Side-chain recognition between a nanobody and Escherichia coli X polypeptide

The target was the X polypeptide of Escherichia coli: MKKWMLAICLMFINEICHATDCFDLAGRDYKIDPDLLRAISWKESRYRVNAIGINPVTGYGSGLMQVDSQHFNELARYGIKPEHLTTDPCMNIYTGAYYLAIAFKKWGVSWEAVGAYNAGFRKTERQNQRRLAYASDVYRIYTGIKSSKGIRIPATKKSLPEINSVQNN

The starting nanobody, numbered sequentially rather than by an antibody scheme, was: QVQLQESGGGLVQPGGSLRLSCAASGGSFRFSIMSWVRQAPGEGREWVSSIRNIGGRTFYADSVKGRFTIARDNVKNTLYLLMDSLKSDDTAVYYCAKAEFGRGAKLELHWGQGTQVTVSS

Computed backbone of the complex, before any changes:
């Protein structure tokens, strides 16, 4: 009985360790702080490889980074199918990092761009508020990850700091 | 810089088998996905199968599951498609493709020239 529970725990730990490796690899390749990718993945899926998040406006999000179904036609041109995004954590993380890199290219390395990962680039008051809310949630998770590594950043209940103060890469 | 060259196509009877090869050169050790994509006359391109370079996970379209096998030989830097139980529906030009990640805000996509597979009695 305890061996069966230990085997299950090892399976889950192995999945988490595998995903962690790909956060580091994608972060290096895209020059994005891997802990930002981890924070997004926690916010989007709570690290669930097979997560599906229904979005009544745009369709759904898939997997660790909740890659949006609006991207599936583009991704198919590269050999990335929707089912891959819920069964392969590395493919999901790299795909999510790619779309975050697009946001950073469009709007600079900023928390506003992090918000755009979820709420898009439309400049309306409603979308501005959605981007800020998302970015605030991700920032809070991000500081928790850094704190768990002994790295201190200011309290999360204030206005968002500049991303360069927390992502000096 | 990435160069891909397919071979192994040909004429085969229904129920027959073929092995396609894609010799790869150039590129990087960055995360990448190699795929087989086919195009029948007058049709759009149809994804067939993929393999990623890290971990070697494989993926198949429903239309080919159980009949086709994708494989990679790291020593020869060659991608394979082993095709069994071929049907006339499998007649197409088969392309090798490589998508490389981590090059900024673009996925780099490289294509081979294609190899013709014809399944006919």
């Amino acid at each position: 009985m305890k061996k069966w529970m230990l085997a299950i725990c090892l399976m889950f730990i192995n999945e988490i360790c595998h995903a962690t490796d790909c956060f580091d690899l994608a972060g290096r390749d895209y020059k994005i702080d891997p802990d930002l990718l981890r924070a997004i993945s926690w916010k989007e899926s709570r690290y669930r490889v097979n997560a599906i998040g229904i979005n009544p406006v745009t369709g759904y999000g898939s997997g660790l980074m909740q890659v949006d179904s609006q991207h599936f036609n583009e991704l198919a041109r590269y050999g990335i199918k929707p089912e891959h995004l819920t069964t392969d954590p590395c493919m999901n993380i790299y795909t999510g990092a790619y779309y975050l890199a697009i946001a950073f290219k469009k709007w600079g390395v900023s928390w506003e761009a992090v918000g755009a990962y979820n709420a898009g680039f439309r400049k309306t008051e409603r979308q501005n508020q959605r981007r800020l809310a998302y970015a605030s949630d991700v920032y809070r998770i991000y500081t928790g990850i850094k704190s768990s590594k002994g790295i201190r950043i200011p309290a999360t209940k204030k206005s968002l700091p500049e991303i360069n103060s927390v992502q000096n890469n | 810089q990435v160069q891909l060259q397919e071979s192994g196509g040909g004429l085969v009877q229904p129920g027959g088998s073929l092995r396609l090869s894609c010799a790869a050169s150039g590129g990087s050790f960055r995360f990448s996905i190699m795929s087989w994509v086919r195009q029948a006359p007058g049709e759009g391109r149809e994804w067939v199968s993929s393999i990623r370079n890290i971990g070697g996970r494989t993926f198949y379209a429903d239309s080919v599951k159980g009949r086709f096998t994708i494989a990679r030989d790291n020593v020869k830097n060659t991608l394979y498609l082993l095709m069994d139980s071929l049907k006339s529906d499998d007649t197409a030009v088969y392309y090798c493709a490589k998508a490389e990640f981590g090059r900024g805000a673009k996925l780099e996509l490289h294509w081979g020239q294609g190899t013709q597979v014809t399944v006919s009695s």

All structures were computed, and every effect on binding was a prediction drawn from the modelled interface, not a measurement.

The first variant made the binder edits F101Y/R103P/A105P in CDR3. F101 had rested on target I80 and Y94, R103 had grazed target Y30, and A105 had met target I102 and K105. The combination was expected to hurt greatly. No reliable binding mode emerged, so contacts could not explain the loss.

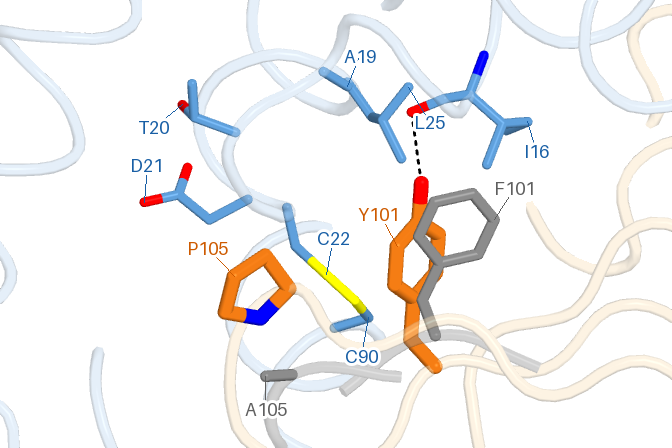
F101Y and A105P near target C22, L25 and C90, with the old binder overlaid on the new pose (old side chains gray, new ones orange, target residues blue). Dashes in these pictures mark polar contacts in a single prediction; only those that persist from model to model count as bonds in the text.

F31Y/I33L/R57Q altered a ring lying on target C90, M91 and Y94, an isoleucine against target I80 and M91, and an arginine hydrogen-bonded to the target T87 backbone. It was expected to hurt. Binder Y31 kept only target Y94, L33 added target G79, and Q57 lost the hydrogen bond. A more polar ring may have suited the sulfur-containing patch poorly, though that edit was not isolated.

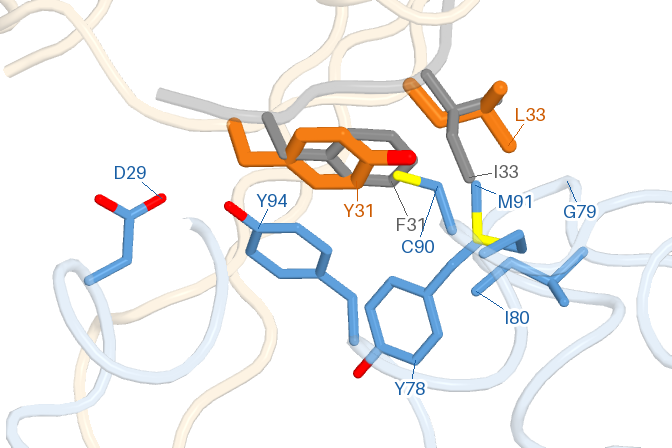
F31Y and I33L beside target I80, C90, M91 and Y94.

G55L/A105P replaced a CDR2 glycine with no lasting contact and the alanine beside target I102 and K105. This pair was expected to hurt badly. The binder could not be placed with confidence, leaving the cause open.

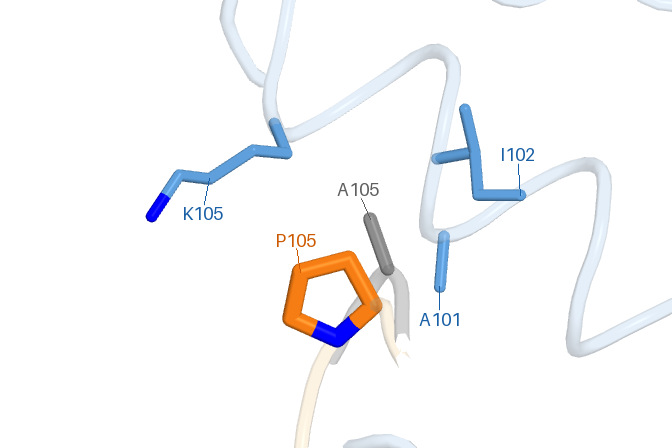
A105P near target A101, I102 and K105, with the old binder overlaid on the new pose.

R57T/G102L/A105P changed the same alanine, the arginine bonded to target T87, and a glycine whose backbone bonded to target Y30. Expected to help, it replaced the starting design as the incumbent. Both hydrogen bonds disappeared, but binder P105 spread across target Y30, Y98, A101, I102 and K105. Broader packing may have compensated, although proline's presence in the earlier losses suggested that context mattered.

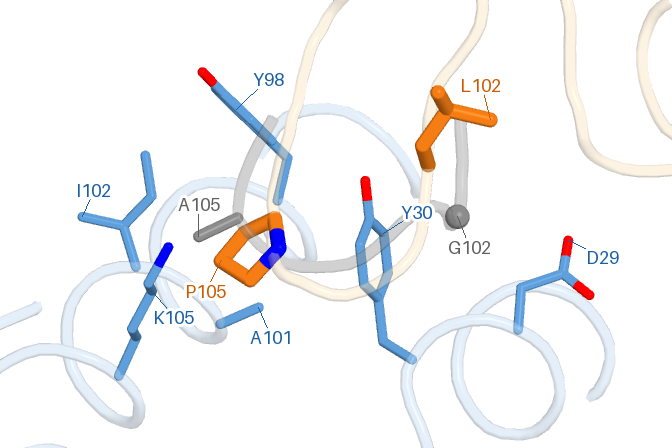
A105P and G102L beside target Y30, Y98, A101, I102 and K105.

In A99W/L107M, both original residues had touched target Y78, and the leucine also target Y98. The edits were expected to hurt severely. The model gave no dependable pose, so crowding by tryptophan remained a conjecture.

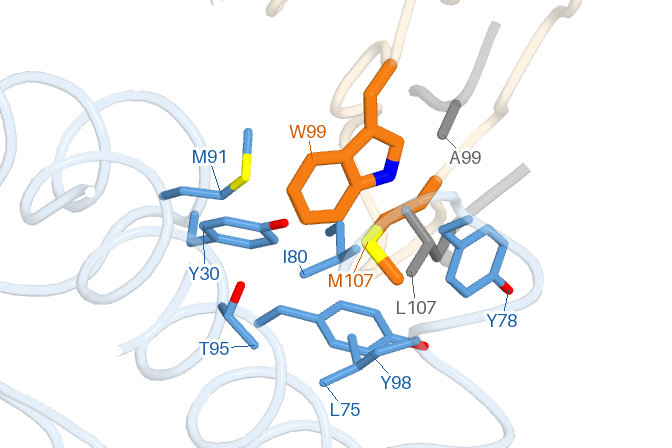
L107M and A99W near target Y78, I80 and Y98.

F59Y/P105Q/L107F changed the ring on target H84 and D88, the proline spanning the patch around target I102, and the leucine on target Y78 and Y98. This too was expected to hurt greatly, and the uncertain structure implicated no single edit.

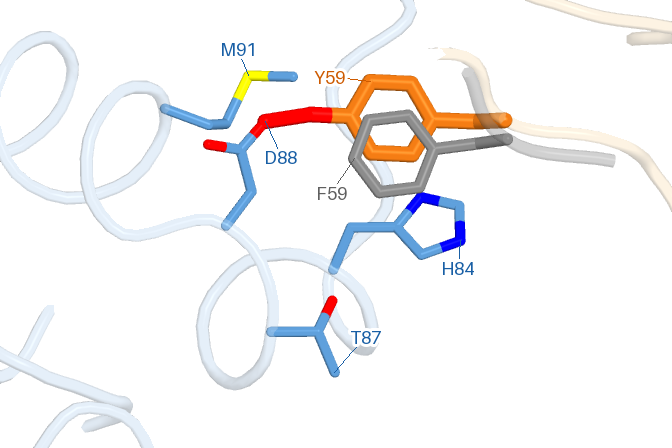
F59Y near target H84, T87, D88 and M91.

F31W alone enlarged the CDR1 ring on target C90, M91 and Y94. It was expected to hurt sharply. Tryptophan lost target M91, and binder F101 lost target Y94, although binder R30 gained a salt bridge to target D29. The larger ring probably disturbed closely fitted packing.

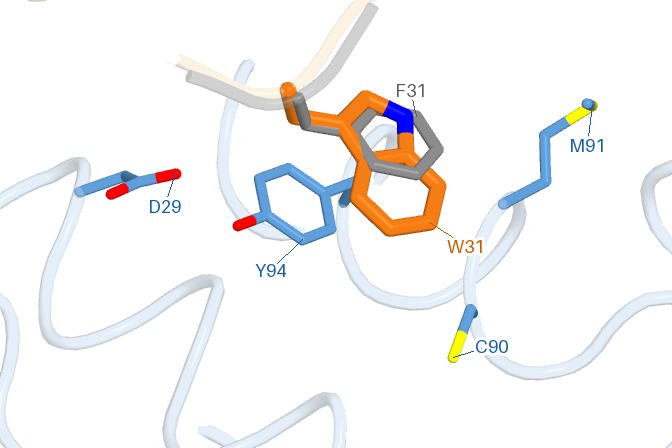
F31W beside target D29, C90, M91 and Y94.

L102P/P105A replaced a leucine that skimmed target Y30 and the proline lying against that tyrosine and its neighbors. Moving the proline this way was expected to hurt badly. No trustworthy pose resulted, but proline at binder position 102 may have restricted the loop unfavorably.

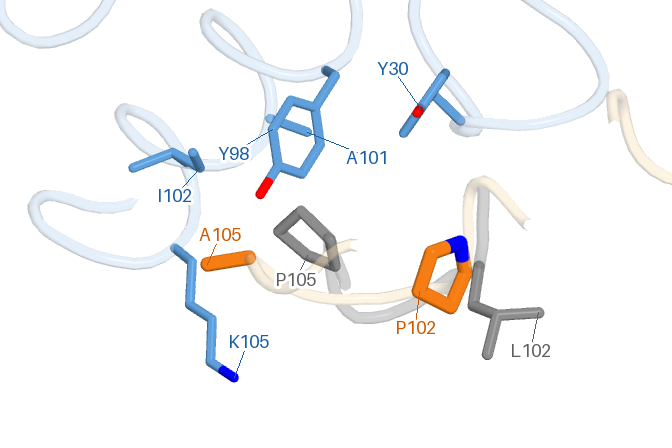
P105A and L102P near target Y30, Y98 and I102.

F31K put lysine in place of the ring on target C90, M91 and Y94. The edit was expected to hurt severely. Its contacts could not be read with confidence, but a charged amine was plausibly a poor match for this largely nonpolar patch.

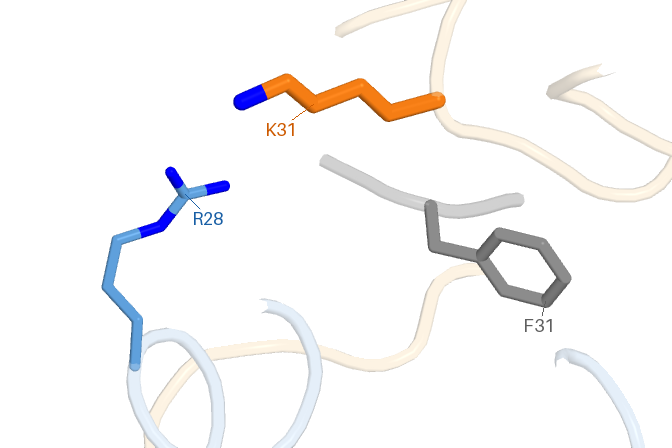
F31K near target R28, with the old binder overlaid on the new pose.

R30N/R52K exchanged two arginines. Binder R30 had bonded to the target D29 backbone, while R52 had formed a salt bridge with target D88 and leaned on C90 and M91. The pair was expected to hurt. Asparagine only brushed target D29, and lysine kept the salt bridge but lost target C90, as did binder F31. Preserving that charge pair was apparently not enough.

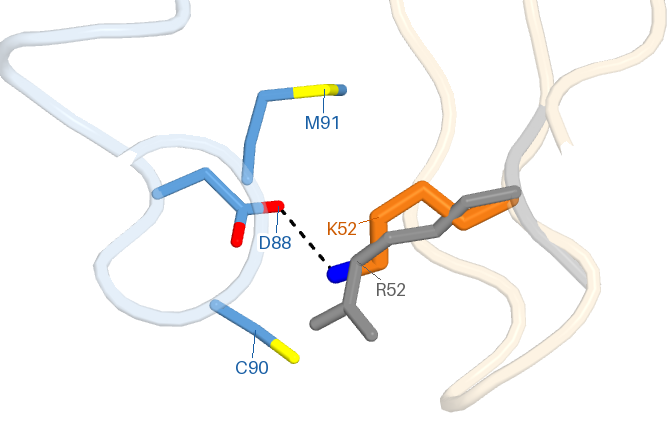
R52K near target D88, C90 and M91, with the old binder overlaid on the new pose.

R52T changed only the arginine paired with target D88. It was expected to help greatly and became the incumbent. Binder T52 and T57 now both hydrogen-bonded to that aspartate, while F59 reached target T87 and F101 reached target T95. Short hydroxyl side chains probably satisfied the carboxylate while letting the surrounding surfaces settle closer than arginine or lysine allowed.

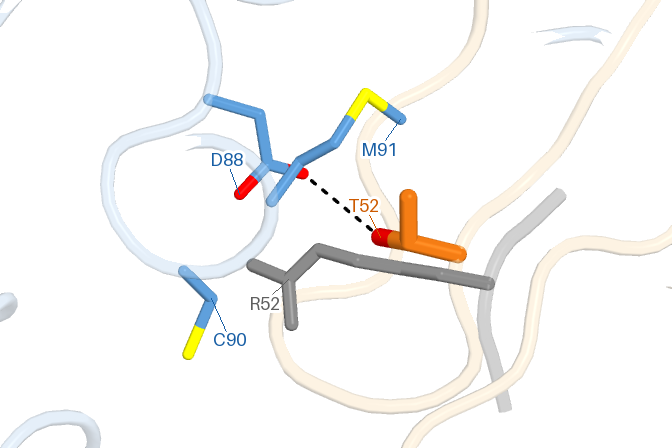
R52T beside target D88, C90 and M91.

T57R/R103P/P105A replaced a threonine bonded to target D88, an arginine against target K31, and the proline on the patch around target I102. It was expected to make little difference, and the incumbent stayed. Both threonine bonds to target D88 vanished and alanine covered less surface, but R57 regained the target T87 backbone. That bond, and relief of repulsion from target K31, may have offset the losses.

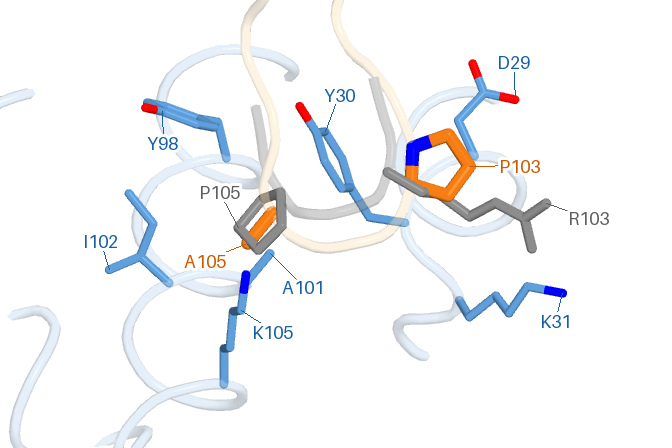
P105A and R103P beside target Y30, K31, Y98 and I102.

S28T/A99L/L102P altered a serine without a steady partner, the alanine on target Y78, and the leucine grazing target Y30. Together they were expected to hurt greatly. Binder L99 gained target I80, while F101 lost target I80, T95 and Y98. The new leucine may have competed with that ring, or the proline may have bent its loop away.

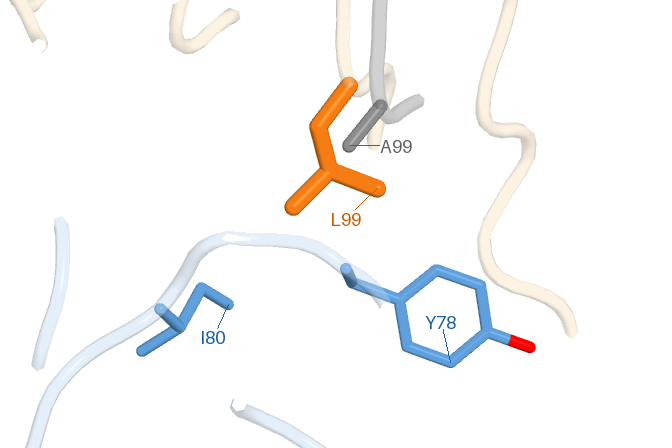
A99L beside target Y78 and I80.

G55L/K106R changed the unengaged CDR2 glycine and a lysine in faint contact with target Y30 and Y98. This variant was expected to help and was carried forward. Binder L55 settled against target D88, P89 and C90, whereas R106 stayed peripheral. New packing by leucine was the likelier cause, although the same edit had fared badly alongside A105P in the starting design.

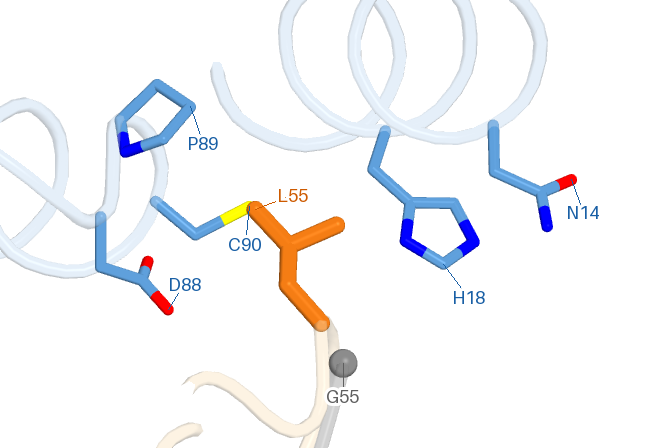
G55L beside target H18, D88, P89 and C90.

R30H/A99Y/R106K replaced an arginine now salt-bridged to target D29, the alanine on target Y78, and the arginine skirting target Y30 and Y98. It was expected neither to help nor to hurt appreciably, and was not kept. Histidine hydrogen-bonded to target D29 and tyrosine added target G79, but binder F101 lost target M91. Gains and losses seemingly balanced.

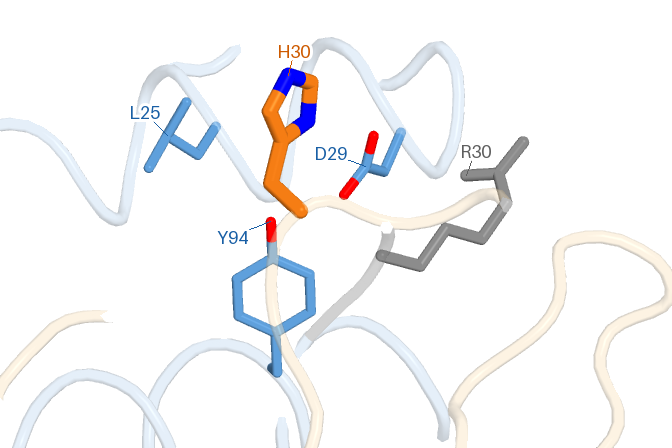
R30H beside target L25, D29 and Y94.

R30G/A99V/F101Y changed the same partners of target D29 and Y78, plus the ring among target I80, M91, Y94, T95 and Y98. The set was expected to help and became the incumbent. Glycine gave up the salt bridge, valine kept target Y78, and tyrosine left target M91 but hydrogen-bonded to target T95. A hydroxyl finding a polar partner amid aromatic packing offered a plausible reason, though no edit was isolated.

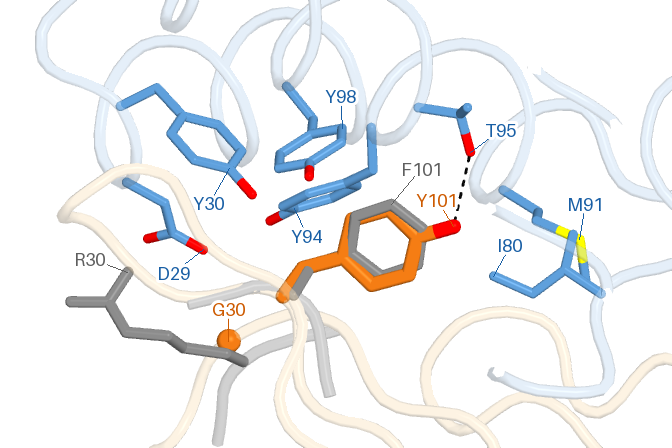
F101Y and R30G beside target D29, I80, Y94, T95 and Y98.

L102I/R103M/L107W altered a leucine whose backbone bonded to target Y30, an arginine bonded to the target D29 backbone near K31, and the leucine on target Y78 and Y98. It was expected to hurt badly. Both hydrogen bonds were lost, although methionine removed the like-charge pairing and tryptophan added target L75 and I80. The extra bulk may have shifted the loop off its polar contacts.

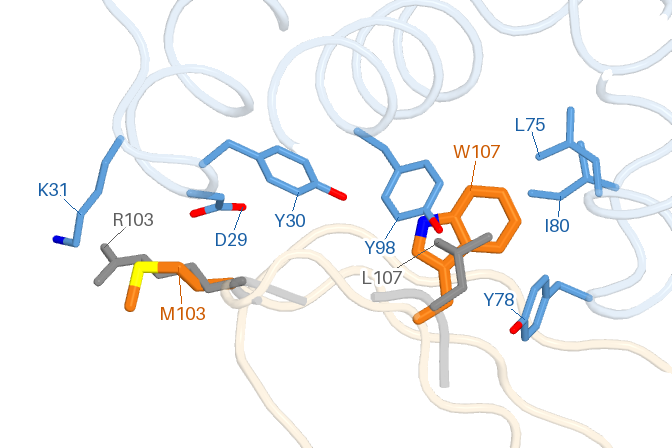
L107W and R103M beside target D29, K31, L75, Y78, I80 and Y98.

The best design combined R30G/R52T/G55L/R57T/A99V/F101Y/G102L/A105P/K106R, edits expected to help greatly relative to the start. Its interface was modelled with confidence, and its sequence was: QVQLQESGGGLVQPGGSLRLSCAASGGSFGFSIMSWVRQAPGEGREWVSSITNILGTTFYADSVKGRFTIARDNVKNTLYLLMDSLKSDDTAVYYCAKVEYLRGPRLELHWGQGTQVTVSS

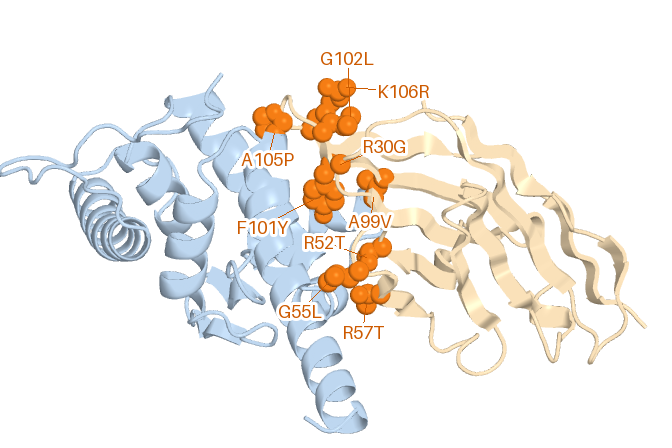
The final complex, with the target pale blue, the binder pale orange and side chains differing from the start as orange spheres.

Overall, the predictions favored a fitted aromatic center, with binder F31 on target C90, M91 and Y94, and binder Y101 among target I80, Y94 and Y98, hydrogen-bonded to T95. At target D88 they preferred the short hydroxyl donors T52 and T57 to a salt bridge, with R52T the only gain traced to a single edit. Around these lay binder L55 on target P89 and C90, P105 on the patch around target I102, and V99 and L107 on target Y78. The unchanged binder residues I33, W47, I54, F59 and L109 completed the largely nonpolar surface.

The predictions disfavored lysine or tryptophan at binder position 31. Less certainly, because the edits came in groups, they also disfavored tyrosine there, proline at binder position 102, and methionine or aromatic replacements for binder L107.